User: What catches my eye at this site is a tryptophan on one of the target's helices, with greasy side chains around it. The target is a DUF4254 domain-containing protein from Nocardia, and the binder is a 67-residue minibinder, a pair of helices joined by a loop.
Target sequence: MTRQHLGPGTSHLPSATELLTAIGGRGAHGPVCCLAFALSQSYRDAGPAAERLRSRRRALIAEINTWSSLYLPAPTTGSRVYERTLGELIDGIAARAARAFHLLMYDDPAGVPMHTAWTRLAELSIAYGDLVRDIDSGRCCLPRVERRPFAGVGSSPTERQVL
Starting binder sequence: PKNDEEKLKVIKEFFKHTKEGLLEKLEKLKLSGDGGDDDNEPLIEELERLLERIEEFFESWEERLEE

In silico complex, binder last:
Amino acid sequence: MTRQHLGPGTSHLPSATELLTAIGGRGAHGPVCCLAFALSQSYRDAGPAAERLRSRRRALIAEINTWSSLYLPAPTTGSRVYERTLGELIDGIAARAARAFHLLMYDDPAGVPMHTAWTRLAELSIAYGDLVRDIDSGRCCLPRVERRPFAGVGSSPTERQVL
Amino acid sequence: PKNDEEKLKVIKEFFKHTKEGLLEKLEKLKLSGDGGDDDNEPLIEELERLLERIEEFFESWEERLEE
Repeated sequence: MTRQHLGPGTSHLPSATELLTAIGGRGAHGPVCCLAFALSQSYRDAGPAAERLRSRRRALIAEINTWSSLYLPAPTTGSRVYERTLGELIDGIAARAARAFHLLMYDDPAGVPMHTAWTRLAELSIAYGDLVRDIDSGRCCLPRVERRPFAGVGSSPTERQVL
Repeated sequence: PKNDEEKLKVIKEFFKHTKEGLLEKLEKLKLSGDGGDDDNEPLIEELERLLERIEEFFESWEERLEE
């Protein structure tokens, strides 16, 4: 199995803006943004399937972590290992975005819960952007995650994306 | 905190794209009112309310920065 065919968004972390745009439903390009959108949808789907949604989120987190293990460059000497996996970080952002949007729909716009939720989302988004810069410069790397192919034998249309 | 302006910038960027999409959806729903379809009216009202809440939120945010 060759490992050669990478789409333009496949080997590149999305910017904080691209990630938030995807989570907000305005368009997801590339595998990380598509997975982030799927995570955000799992938080917006309230209802009696709570365990299935939690299991789905765990699978999405694992797939993000597999992507990071496959496509991010090896750390340079002296890189600091970030304390969270990429999947954990993006999951936190998706959860906070879902809560922030939920409050925007019906809670007091001037209330403390609203401002707290949006402040938290902004803080995580800034931290994500800083992490991307630190990874790009070689100052930081993500924790390694054991890779495990989950897809069964059959078609996986998202397996390799072209430019 | 010293990064409050940066946080507001992030939030504004997020909503820039969201507001554009909501306004486009509103325009399409209002223009496609053919057939006297009441199904569009509740959605239009919900989207207009969301836009108003976004504006109220930013006004409140800017007042908090003053403190």
How does the binder meet that tryptophan, and how far can I trust the answers?

Model: The tryptophan is the target's W118. In the starting model, the binder's I11, F14 and F15 reach it from helix 1, and F57 reaches it from helix 2. Nearby, the binder's K7 forms a salt bridge with the target's E123, while R53 reaches the target loop around P109. Every structure and outcome we discuss is a model's prediction; none has been measured. Each variant is compared with the working design, the best so far.

User: Is it true, as my colleague thinks, that the S60D variant binds more poorly than the working design?

Model: No, binding is predicted to be comparable, so the working design keeps S60. This helix 2 serine sits against the target's A110 and hydrogen-bonds to H115. The variant's pose is too uncertain to show what D60 does, so the contacts can't explain the tie.

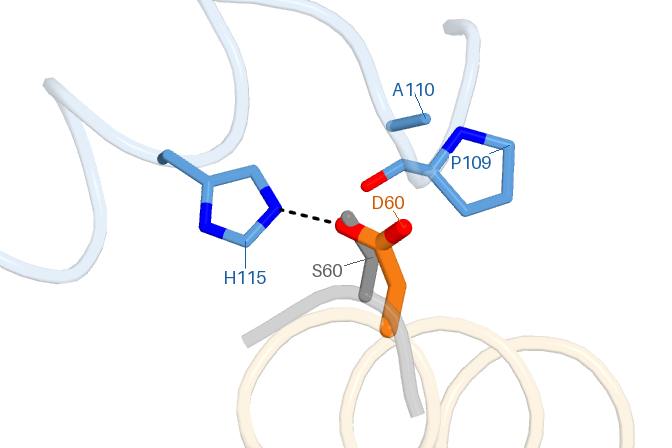
S60D on the binder, near the target's P109, A110 and H115, with the old side chain gray, the new one orange and the target blue. Each close-up shows one of several predicted models, with close polar atoms joined by dashes; the text counts only contacts that most of the models share.

User: What's the likely effect of K7M together with R53I?

Model: Likely a loss in binding, by prediction, and neither mutation is kept. K7 lies along the target's T119 and A122 and pairs with E123. On helix 2, R53's side chain hydrogen-bonds to the backbone of L104, M105 and D107. Neither methionine nor isoleucine can replace those polar interactions, which may be the reason. The new pose is unreliable, and the two effects can't be separated.

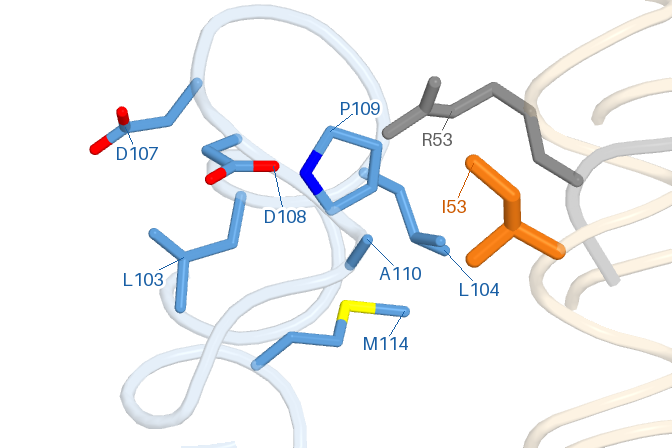
R53I on the binder, beside the target's L104, D107, D108 and P109.

User: Comment on whether K7E, F15Y and F57W, made together, favour or disfavour binding.

Model: They disfavour it, according to the model, and the working design stands. K7E puts a negative charge where a positive one had faced the target's E123, a likely source of repulsion. F15 touches the target's L104 and W118, and F57 touches M114, H115 and W118; both replacements are aromatic too. With no dependable pose, the blame can't be divided among the three.

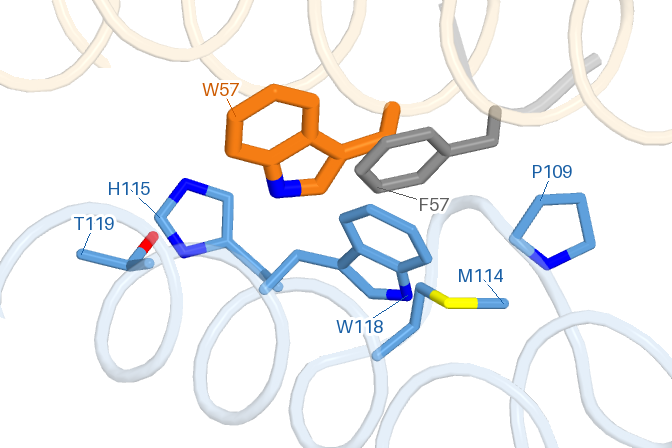
F57W on the binder, facing the target's M114, H115 and W118.

User: Does my colleague have it right that F57Q alone binds more poorly?

Model: Yes, your colleague's view matches the prediction, and F57 stays. The phenylalanine lies on helix 2 against the target's M114, H115 and W118. Glutamine swaps its ring for a long polar chain, which may suit these neighbours less well. That is only an inference, since the model can't place Q57 reliably.

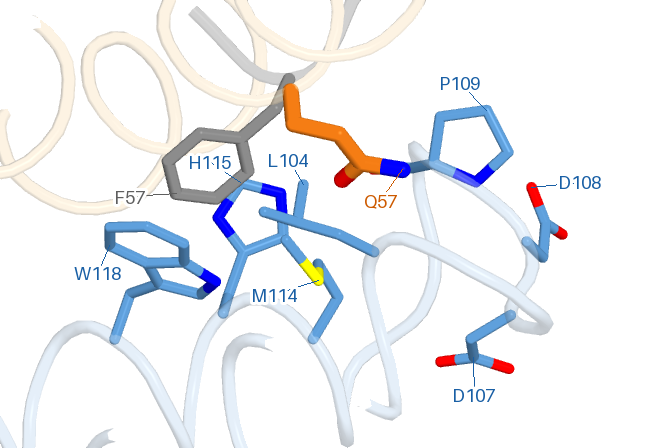
F57Q on the binder, near the target's P109, M114, H115 and W118.

User: What's the likely effect of L50F?

Model: Likely no real change in the predicted binding, so L50 remains. This helix 2 leucine rests against the target's F101, L104 and M105, a greasy patch. Phenylalanine is larger but still nonpolar, which may be why it is tolerated. Its actual contacts are unclear because the pose is uncertain.

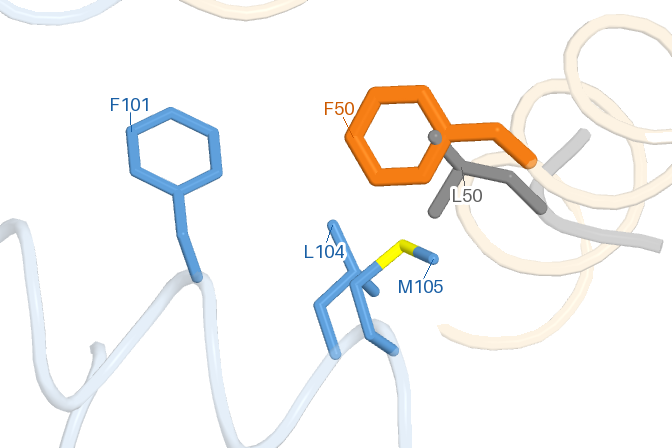
L50F on the binder, against the target's F101, L104 and M105.

User: Comment on R53Q, E56D and F57A as a set: do they favour or disfavour binding?

Model: They do neither in the model's ranking, and none is carried forward. R53 hydrogen-bonds to the target's loop backbone, E56 touches P109, and F57 covers M114, H115 and W118. One might expect a cost from trimming all three, yet none is predicted. The variant has no pose firm enough to explain that, and one mutation could be masking another.

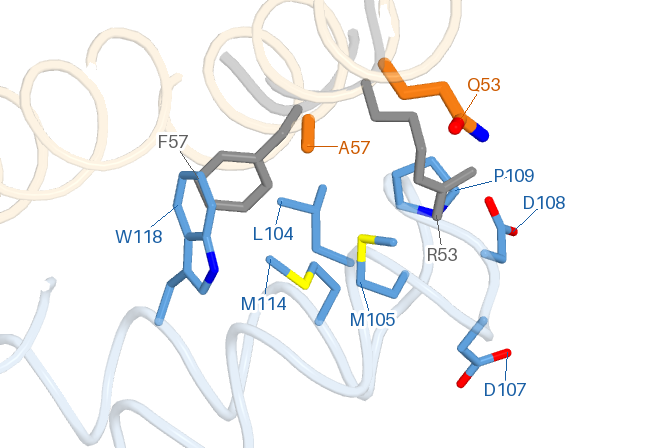
R53Q and F57A on the binder, near the target's L104, D107, P109 and W118.

User: My colleague also thinks that H17I, E56I and F57S together bind more poorly. Is that so?

Model: No, this variant is predicted to bind far more strongly, and all three mutations enter the working design. At position 17 on helix 1, histidine offered only a backbone hydrogen bond to the target's R26; isoleucine's side chain now lies against L20, T21 and R26. I56 keeps the contact with P109. S57 gives up H115 but touches P109 and M114 and hydrogen-bonds to W118. Elsewhere, F14 gains L121, and S60 bonds to A110's backbone. The added greasy contact at position 17 probably helps, but the three weren't tested apart.

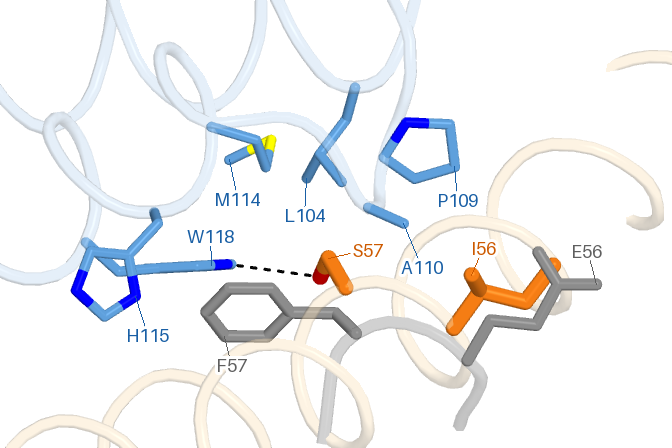
E56I and F57S on the binder, around the target's P109, M114 and W118.

User: What's the likely effect of K7R with I17L, starting from that new design?

Model: Likely a loss in binding, as modelled, so K7 and I17 stay. R7 still pairs with the target's E123 and touches A122 and I126. L17, however, loses the side-chain contacts with L20 and T21, leaving a backbone hydrogen bond to R26. That lost greasy contact is a plausible reason, though K7R may contribute. A new salt bridge from the binder's E20 to R26 doesn't rescue the ranking.

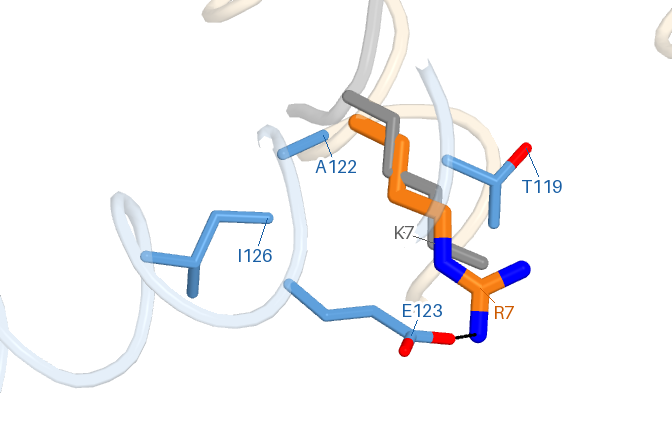
K7R on the binder, near the target's T119, A122, E123 and I126.

User: Comment on whether G21N plus R64K favours or disfavours binding.

Model: It favours binding in the prediction, and both mutations join the working design. G21, late in helix 1, has little contact with the target's R26. N21's side chain hydrogen-bonds to G24's backbone and also touches G25 and R26. On helix 2, K64 keeps what R64 had: a hydrogen bond to A110's backbone and contact with H115. The new contacts at 21 suggest that asparagine helps, but this pair alone can't prove it.

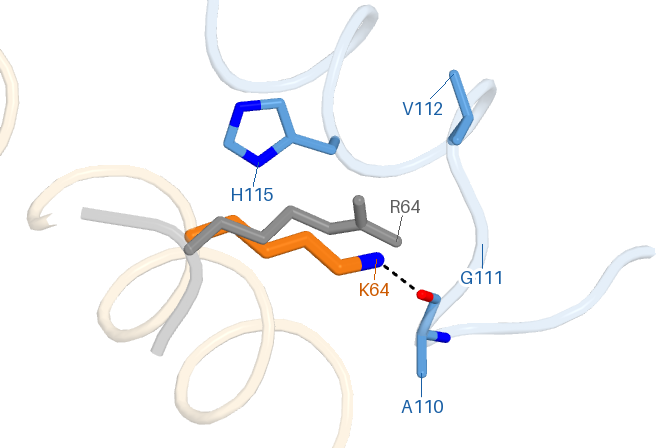
R64K on the binder, by the target's A110, G111, V112 and H115.

User: Would you agree with my colleague that F14V, W61S and L65S make a poorer binder?

Model: Yes, the prediction agrees, and all three are dropped. F14 reaches into a pocket lined by the target's L20, I23, G24, A97, F101, W118 and L121; V14 keeps only W118 and L121. On helix 2, W61 touches H115 and W118 and hydrogen-bonds to T119, whereas S61 only grazes H115. L65 was peripheral, and S65 has no steady contact. Losing two large aromatic side chains likely costs binding, though their shares are unknown.

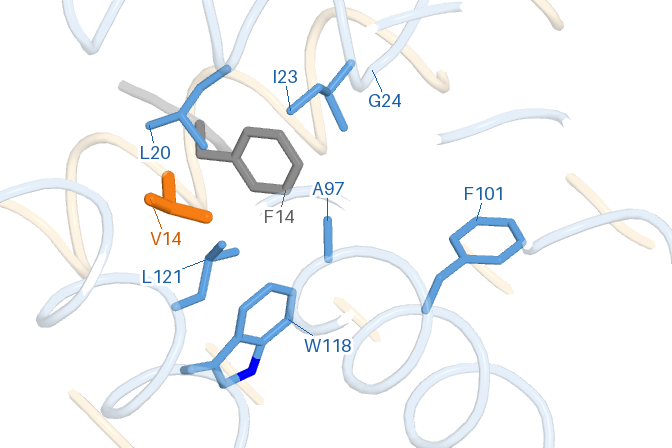
F14V on the binder, among the target's L20, F101, W118 and L121.

User: What's the likely effect of K7W by itself?

Model: Likely a loss in binding, the model says, so the lysine remains. W7 covers the target's T119, A122, E123 and I126, slightly more than K7 did, but it can't form the salt bridge with E123. Losing that charge pairing is the likeliest reason. F14 also loses its contact with A97, and I17 loses G24.

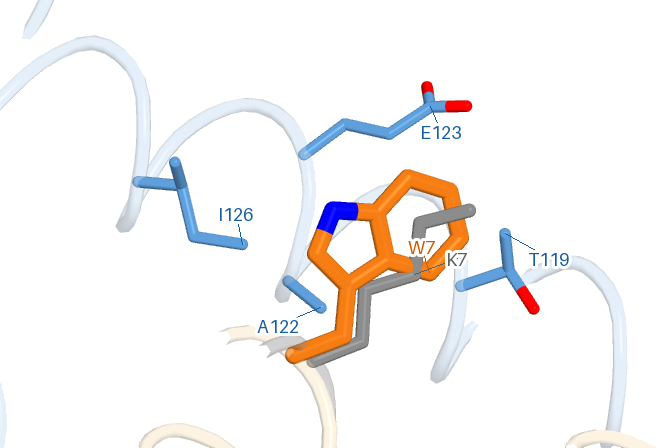
K7W on the binder, over the target's T119, A122, E123 and I126.

User: Comment on I56V: does it favour or disfavour binding?

Model: It does neither, by prediction, and I56 is retained. Isoleucine rests on the target's P109 from helix 2; the shorter valine only brushes P109 and A110. R53 also loses contact with L104. The level result suggests that this edge contact contributes little.

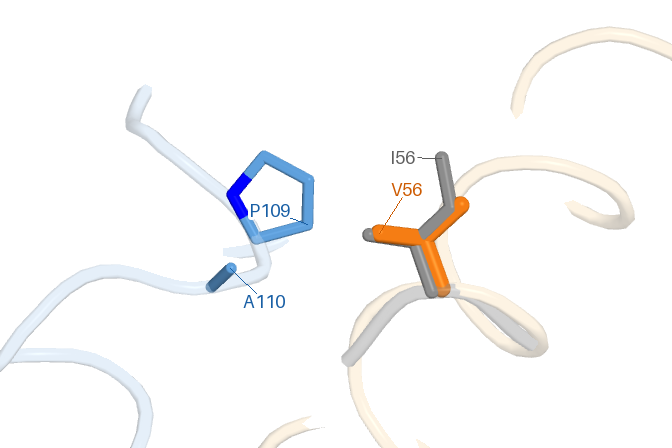
I56V on the binder, beside the target's P109 and A110.

User: Is my colleague correct that E13D with S57K binds more poorly?

Model: Yes, poorer binding is what the model predicts, and neither mutation is kept. E13 touches the target's T17 from helix 1, but the shorter D13 has no lasting contact. K57 still lies on P109 but loses serine's hydrogen bond to W118. That loss could account for the drop, although E13D may share the blame.

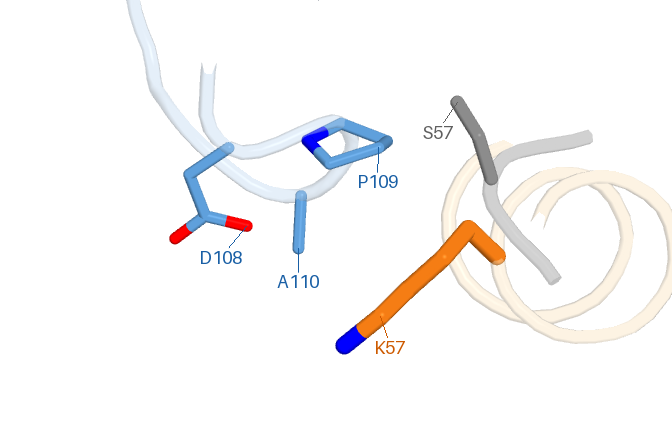
S57K on the binder, near the target's D108, P109 and A110, with the old binder laid onto the new pose.

User: What's the likely effect of E24D?

Model: Likely no real change in predicted binding, so E24 stays. This glutamate near the end of helix 1 forms a salt bridge with the target's R26. Aspartate has the same charge but a shorter side chain, and it scarcely reaches R26. The unchanged ranking suggests that this salt bridge adds little here.

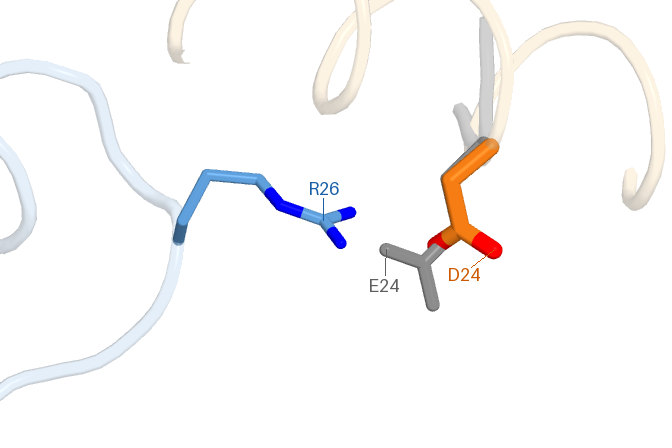
E24D on the binder, facing the target's R26.

User: Comment on whether W61Y favours or disfavours binding.

Model: It favours binding, the model predicts, and Y61 enters the working design. Both residues touch the target's H115 and W118 and hydrogen-bond to T119. Tyrosine also lies against T119. It keeps an aromatic ring and a polar group in a smaller side chain, which may suit this spot better. Here the mutation is tested alone, so the predicted gain belongs to it.

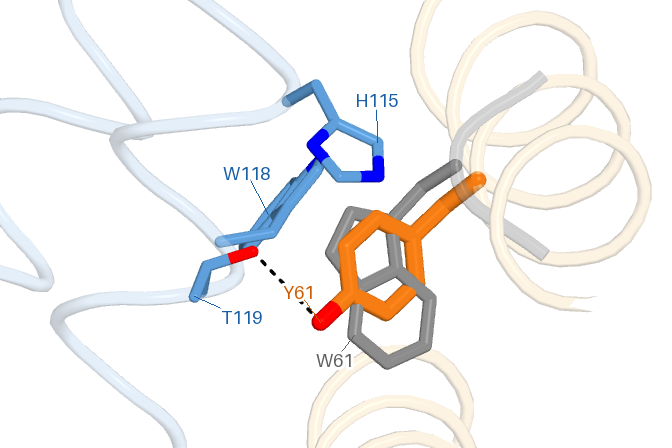
W61Y on the binder, against the target's H115, W118 and T119.

User: Does your view match my colleague's, that K7A, I54W and I56Y together bind more poorly?

Model: Yes, the prediction is for poorer binding, and the working design is unchanged. A7 loses the salt bridge with the target's E123 and has only marginal contact with A122 and I126. On helix 2, W54 adds F101 to the existing L104 contact, and Y56 adds A110 to P109. Those extra contacts don't compensate. The missing lysine is a likely cause, but the variant doesn't isolate it.

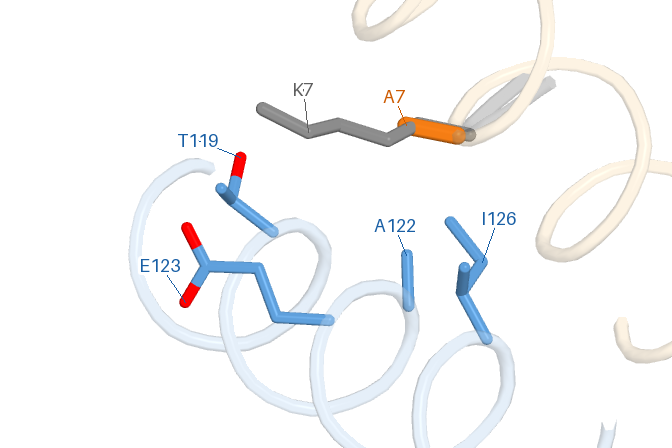
K7A on the binder, near the target's T119, A122, E123 and I126.

User: What's the likely effect of D4N, E6K and G33P together?

Model: Likely no real change in binding, as computed, so none is adopted. D4 and G33 have no steady target contact before or after. E6 lies against the target's I126, close to the like-charged D130. K6 removes that charge clash but makes weaker contact with I126, so the two effects may offset each other.

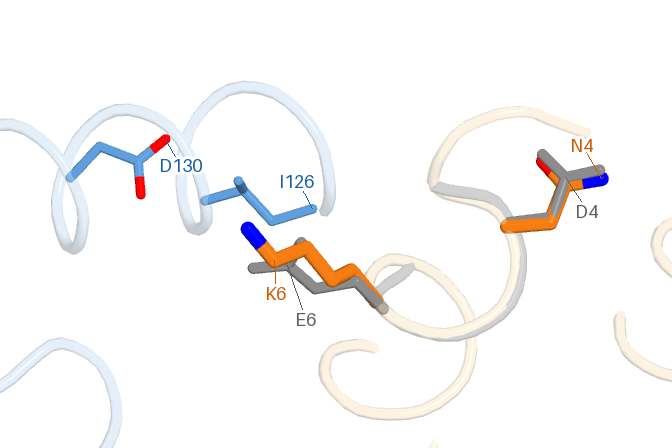
D4N and E6K on the binder, near the target's I126 and D130.

User: Which design comes out on top?

Model: The W61Y variant is the overall best, predicted to bind far more strongly than the start. It carries H17I, G21N, E56I, F57S, W61Y and R64K.
Final binder sequence: PKNDEEKLKVIKEFFKITKENLLEKLEKLKLSGDGGDDDNEPLIEELERLLERIEISFESYEEKLEE

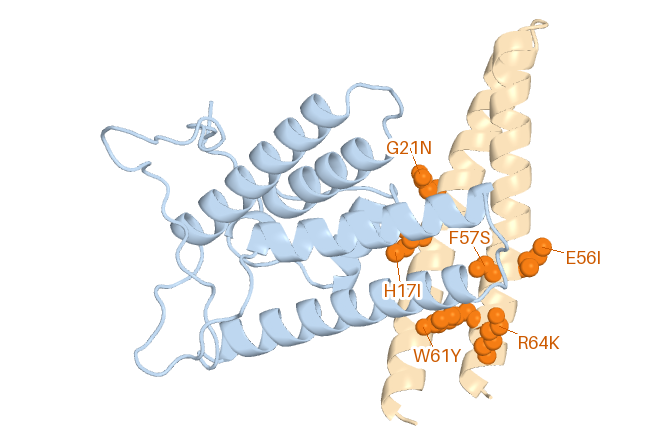
The whole final complex, with the target pale blue, the binder pale orange and the side chains that differ from the start as orange spheres.

User: So what does this target want from a binder?

Model: The predictions favor a greasy helix 1 face, with I11, F14 and F15 around the target's W118 and I17 against L20 and T21. F14 fills the deepest greasy pocket, and shrinking it looks risky, though it was tested only alongside other mutations. At position 17, isoleucine is favored over histidine and leucine, again from combined changes.

Position 7 wants lysine, to pair with E123. Every replacement ranks worse, but only tryptophan was tested alone; even arginine, which keeps the salt bridge, came with I17L.

On helix 2, position 61 wants tyrosine, the clearest single gain. Position 57 seems to suit a small side chain: serine appears in the best design, while glutamine alone, and tryptophan or lysine in combinations, rank worse. L50 and I54 supply greasy contact near L104, and L50 tolerates phenylalanine. Polar side chains at 21, 53 and 64 can hydrogen-bond to the target's backbone, though R53Q was tolerated in a combination.

Positions 24, 56 and 60 look forgiving of the small changes tried alone. What the predictions advise against is giving up K7's charge, or trading established contacts for sheer bulk.